Student: The target is a PASTA domain-containing protein from Nocardioides: GTLFRGDEVRLVVSKGPELVTVPAGLVRSGVADATERLEALGFKVTTERSELYLGLGFVASVSPGEGEQVRKGSTITLYLV

The starting nanobody is: QVQLQESGGGLVQPGGSLRLSCAASGTTIDDFLFGWYRQAPGKERELVASIAFYDRTKYAESVEGRFTISRDNVKNTLYLQMNSLKPEDTAMYYCRDYSSNSWGQGTQVTVSS

Tutor: Every structure and binding effect we discuss is a computational prediction, not a measurement.

Student: Does predicted binding rise after the binder swaps D55→G + Y98→A?

Tutor: No, it falls. Y98 in CDR3 rests against target L52 and A60, while D55 in CDR2 has no stable contact. The variant cannot be placed reliably. Losing the ring probably removes useful hydrophobic contact, but either swap could be responsible.

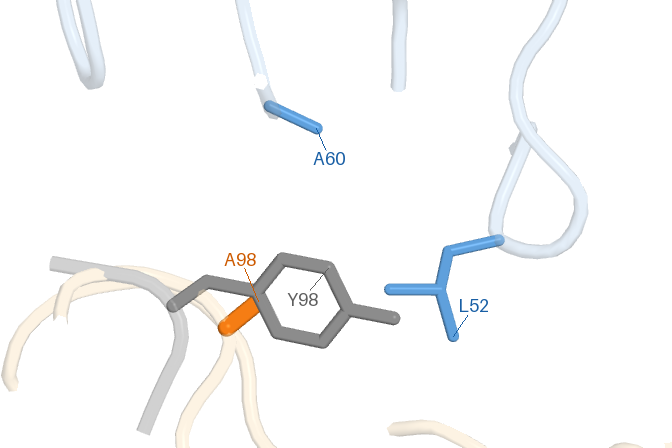
Y98→A beside target L52 and A60, with the old side chain gray, the new one orange and target residues blue. In every panel, a dashed line is a polar contact in that particular model; the discussion ignores those that don't recur across predictions.

Student: Does the Y98→W variant bind more tightly than the starting design?

Tutor: Yes, more tightly, as modelled. Tryptophan meets the same target residues, L52 and A60, and its larger ring may cover that nonpolar patch better. This variant becomes the reference, the design that later swaps build on.

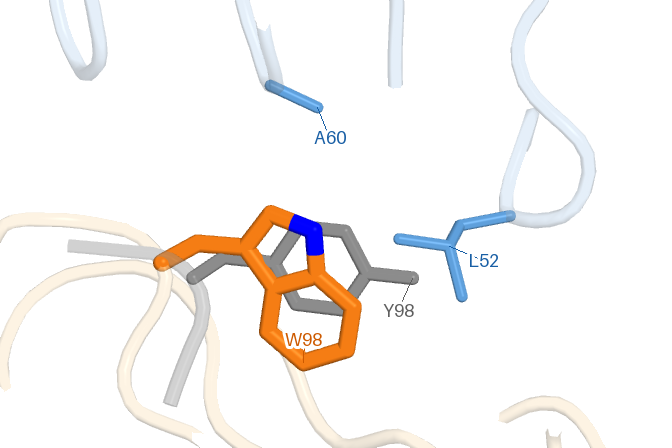
Y98→W with target L52 and A60.

Student: What is your best estimate: does D55→G alone strengthen, weaken or preserve binding?

Tutor: Weakens, by this estimate. Neither residue keeps a contact with the target, though binder F32 loses target V59. Glycine may make CDR2 too flexible, but the contacts don't establish that.

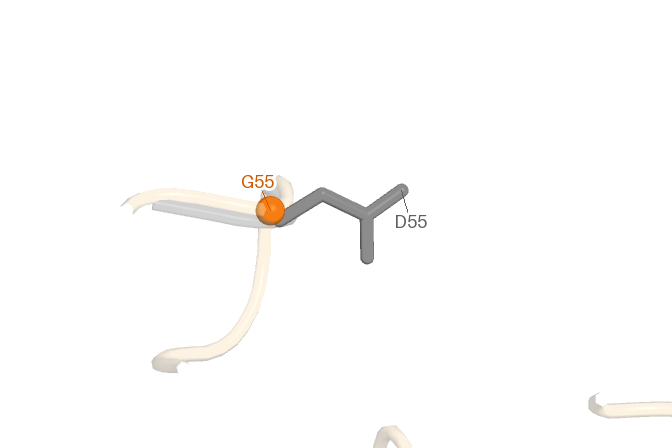
D55→G, with no target residue near enough to draw.

Student: Give a verdict on L33→R: tighter, looser or the same?

Tutor: Much looser, in the prediction. L33 in CDR1 nestles against target L52 and V81, and with arginine no dependable binding arrangement emerges. A long, charged side chain probably fits poorly between those hydrophobic neighbours.

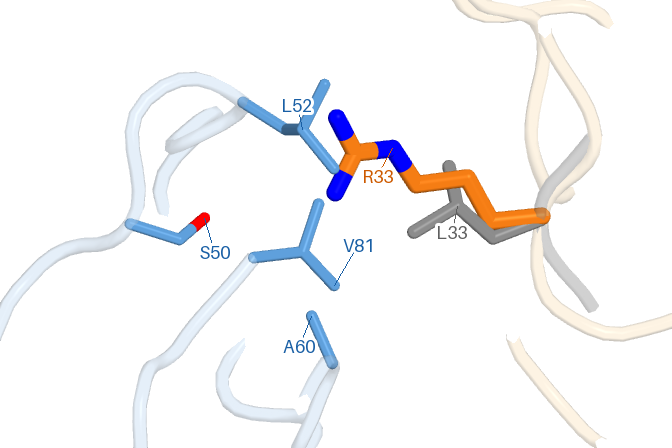
L33→R overlaid on the earlier pose, with target S50, L52, A60 and V81.

Student: Tell me whether D31→N + W98→Y affects binding.

Tutor: It seems to: predicted binding weakens. In CDR1, D31's salt bridge to target R28 becomes a neutral hydrogen bond. Y98 still meets target L52 and A60, and binder S50 gains contact with that leucine. Tyrosine already trails tryptophan here, so the cost of losing the charge is unclear.

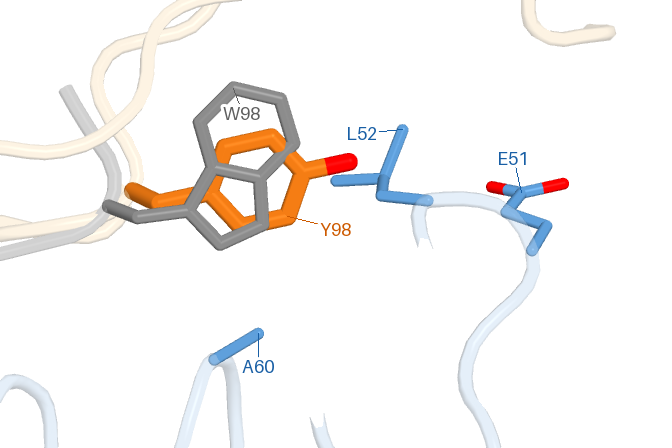
W98→Y with target E51, L52 and A60.

Student: Does binding rise after S99→W?

Tutor: No, it is predicted to fall sharply. S99 in CDR3 only grazes target V27 and R28, and the variant's placement is uncertain. The rigid double ring may be too bulky for this spot.

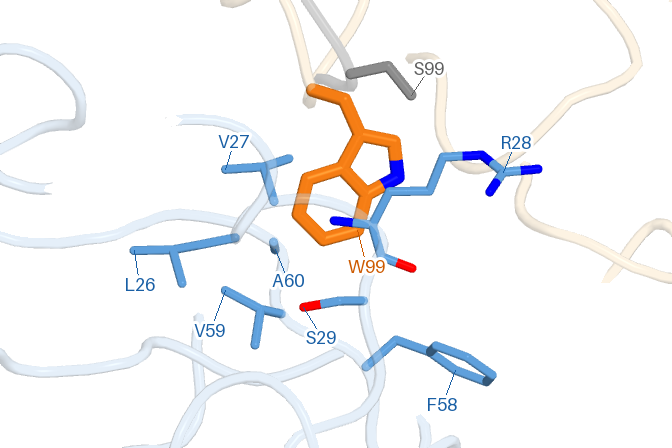
S99→W overlaid on the earlier pose, with target residues including V27, R28 and F58.

Student: Does the F32→W + R56→L variant bind more tightly than the reference?

Tutor: No, far less tightly, as modelled. F32 in CDR1 fits against target V27, R28, F58, V59, A60 and V81, while R56 in CDR2 brushes target L54 and L56. The variant finds no convincing fit. Tryptophan may overfill the phenylalanine's site, though neither swap is tested alone.

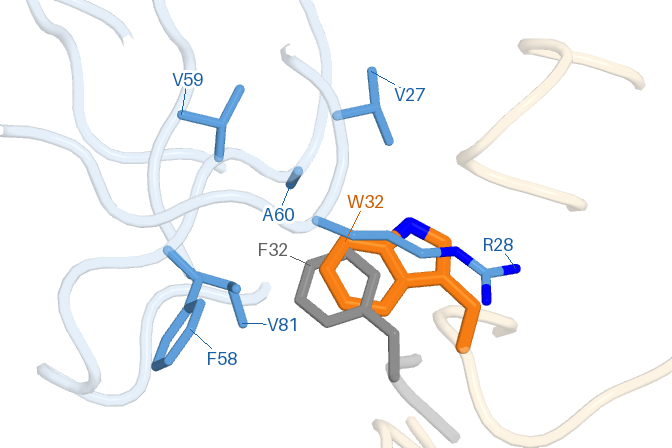
F32→W with target V27, R28, F58, V59, A60 and V81.

Student: Would you expect T57→N to strengthen, weaken or preserve binding?

Tutor: Weaken it, by this estimate. T57 in CDR2 makes only glancing contact with target L54, and the variant cannot be positioned with confidence. The contacts don't explain the loss.

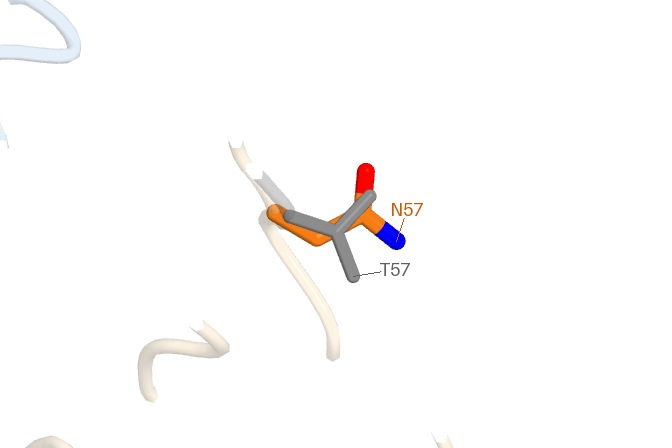
T57→N, with no target residue close enough to show.

Student: Your verdict on W98→F: tighter, looser or the same?

Tutor: Looser, in the prediction. Phenylalanine still reaches target L52 and A60, but binder L33 loses target L52, and framework Y37 loses its hydrogen bond to target E51. Both smaller aromatics trail tryptophan, suggesting that ring area matters.

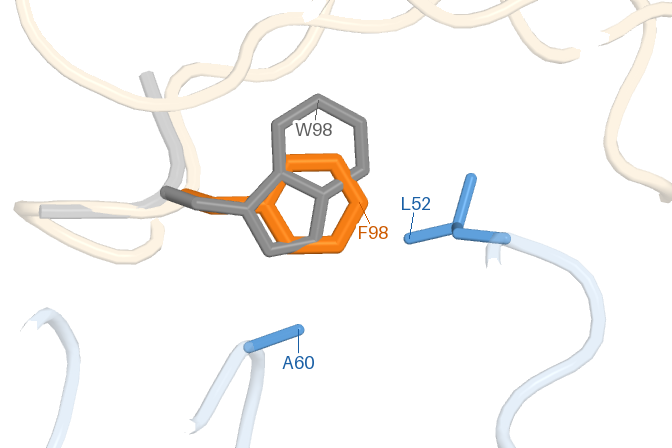
W98→F with target L52 and A60.

Student: Tell me whether F32→Q + F53→A affects binding.

Tutor: It seems to: computed binding weakens greatly, leaving no trustworthy pose. The swaps remove both F32's broadly engaged ring and the CDR2 ring of F53, which lies against target F58. Lost hydrophobic surface is a likely cause, but each swap's share is unknown.

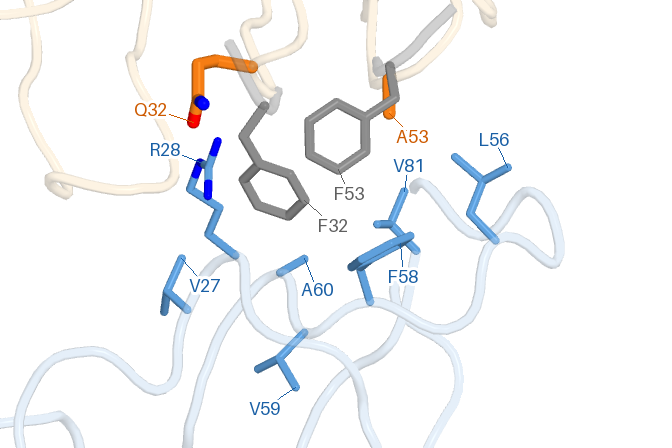
F32→Q + F53→A overlaid on the earlier pose, with target residues including V27, F58 and V81.

Student: Determine whether binding rises after S99→E.

Tutor: No, predicted binding falls steeply. Serine skims target V27 and R28, so glutamate might seem a natural partner for the arginine, yet no reliable complex emerges. Perhaps the carboxylate sheds water without reaching a good salt-bridge geometry.

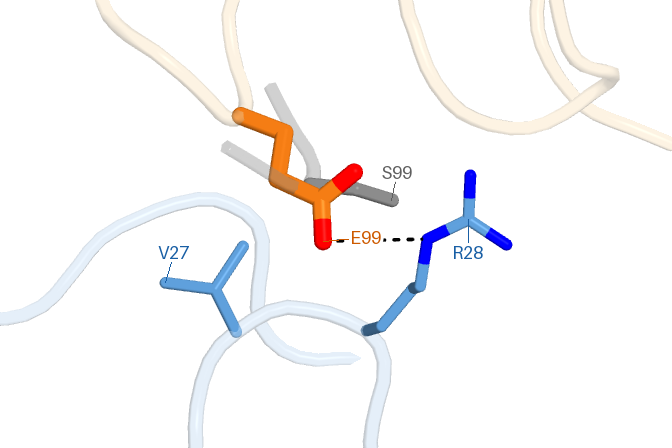
S99→E with target V27 and R28.

Student: Does the A52→M variant bind more tightly than the reference?

Tutor: No, less tightly, as modelled. A52 in CDR2 hardly reaches target L54 and L56. Methionine presses against target L56 and V81, but binder L33 loses target V81 and binder K58 loses target L54. The longer chain may displace its neighbours.

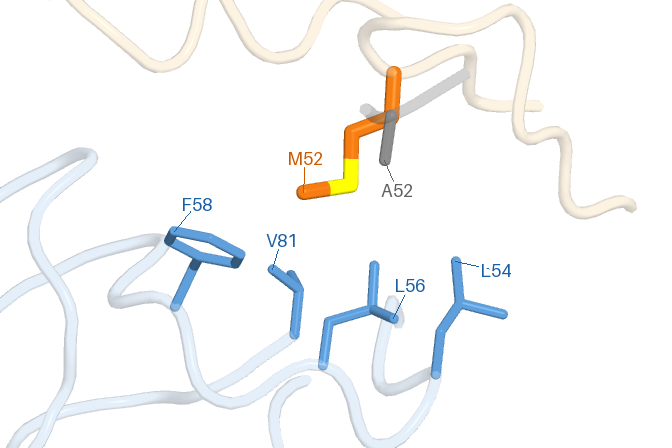
A52→M with target L54, L56, F58 and V81.

Student: Could you estimate whether F32→N strengthens, weakens or preserves binding?

Tutor: Weakens, by this estimate. The ring's broad contact shrinks to a light touch on target R28. Binder D31, L33 and F53 pick up contacts, while binder L47 and K58 lose some around target E51 and L52. A small polar amide apparently cannot replace the ring on this largely nonpolar surface.

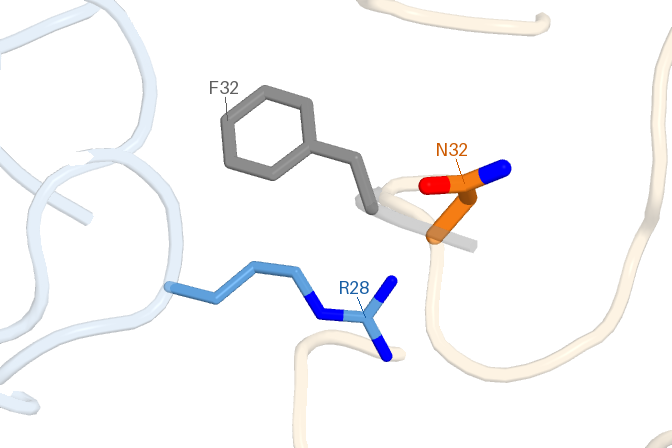
F32→N beside target R28, with the old binder overlaid on the new pose.

Student: Give a verdict on S50→Q: tighter, looser or the same?

Tutor: Tighter, in the prediction. S50 in the binder's CDR2 scarcely reaches target L52. Glutamine hydrogen-bonds to that residue's backbone and lies against target L52 and L54, while binder F53 gains target L56. The added reach seems to outweigh losing L33's contact with target L52 and the hydrogen bonds from binder Y37 and K58 to target E51. The reference now carries Q50 and W98.

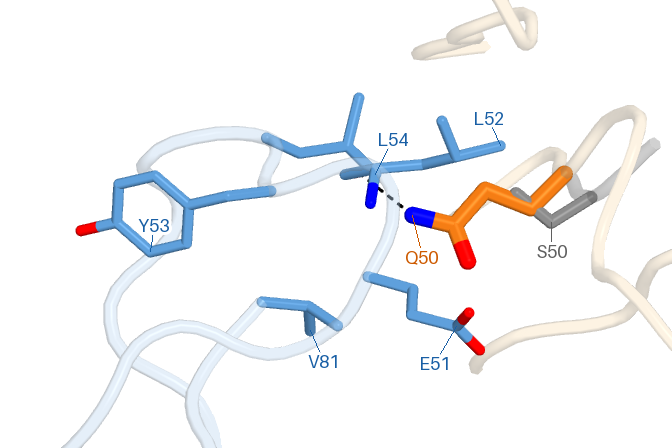
S50→Q with target E51, L52, Y53, L54 and V81.

Student: Tell me whether Y54→N + S99→L affects binding.

Tutor: It seems to: predicted binding improves, and both swaps join the reference. In CDR2, N54 brushes target L56, where tyrosine has no lasting contact. L99 settles against target R28, which serine only grazes. Meanwhile, binder Q50 loses target L54 and binder F53 loses target L56. A moderate hydrophobic group may suit arginine's hydrocarbon stem better than tryptophan or glutamate does, but neither swap can take sole credit.

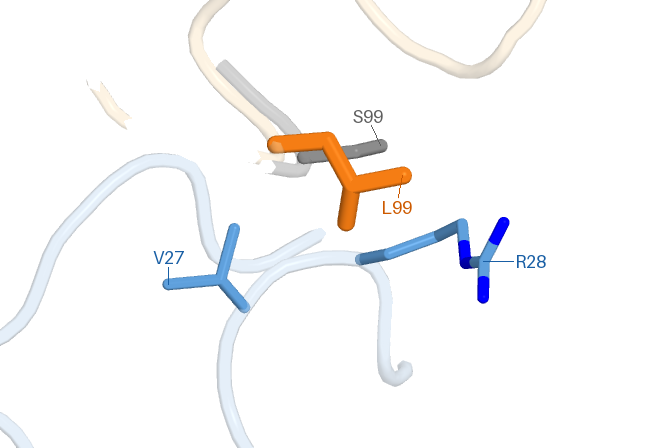
S99→L with target V27 and R28.

Student: Does binding rise after R56→K?

Tutor: No, predicted binding stays about flat. Both side chains lie along target L54 and hydrogen-bond to its backbone, though lysine drops the contact with target L56. Either long, basic donor seems adequate. The reference keeps R56.

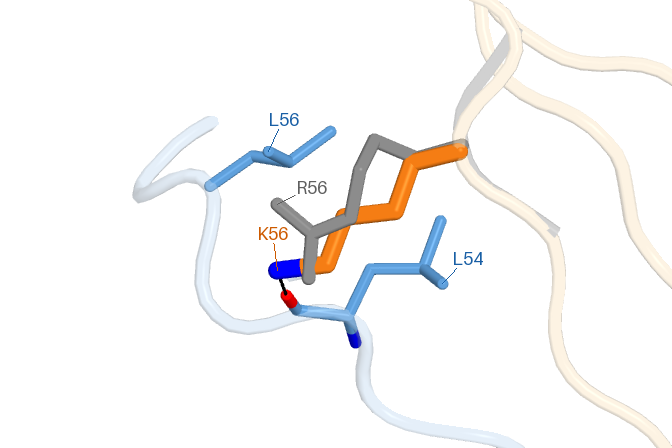
R56→K with target L54 and L56.

Student: Does the A52→L variant bind more tightly than the reference?

Tutor: No, far less tightly, as modelled. Leucine makes fuller contact with target L56 than alanine does. Binder L33 and W98 gain target L52, and W98 hydrogen-bonds to the backbone of target A60. However, binder F32, L33 and L47 lose target F58, V81 and E51, respectively. As with methionine, extra bulk seems to disturb the surrounding fit.

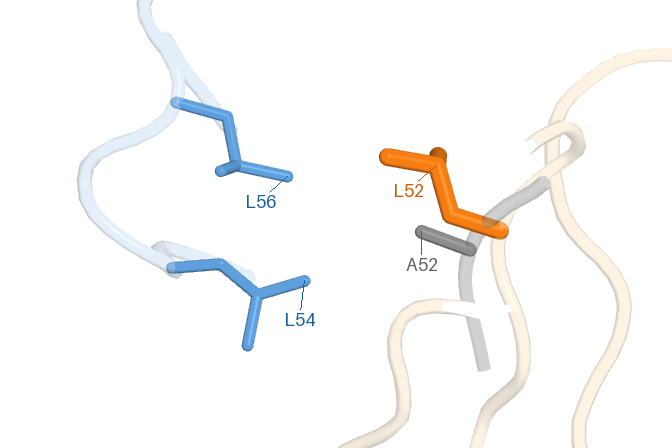
A52→L with target L54 and L56.

Student: Which design comes out best overall?

Tutor: The one carrying S50→Q + Y54→N + Y98→W + S99→L. It is predicted to bind far better than the start, with a confidently modelled interface. Its sequence is: QVQLQESGGGLVQPGGSLRLSCAASGTTIDDFLFGWYRQAPGKERELVAQIAFNDRTKYAESVEGRFTISRDNVKNTLYLQMNSLKPEDTAMYYCRDWLSNSWGQGTQVTVSS

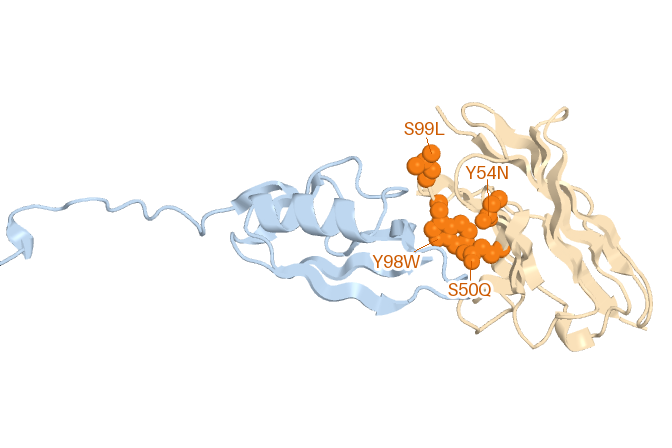
The final complex, with the target pale blue, the binder pale orange and side chains that differ from the start as orange spheres.

Student: What does this target want from a binder?

Tutor: The predictions favor a hydrophobic centre: F32 against target V27, R28, F58, A60 and V81, flanked by L33 on target V81 and F53 on target F58. Tryptophan is the best residue tried at 98, beside target A60, and glutamine at 50 reaches target L52 better than serine does.

Around that centre, D31 pairs with target R28, framework L47 meets target E51 and L52, and long basic side chains at 56 and 58 hydrogen-bond to the backbone of target L54 and Y53. Leucine at 99 is favored, at least together with N54.

On the binder, the predictions argue against a small polar residue at 32, arginine at 33, bulk at 52, glycine at 55, asparagine at 57, and tryptophan or glutamate at 99.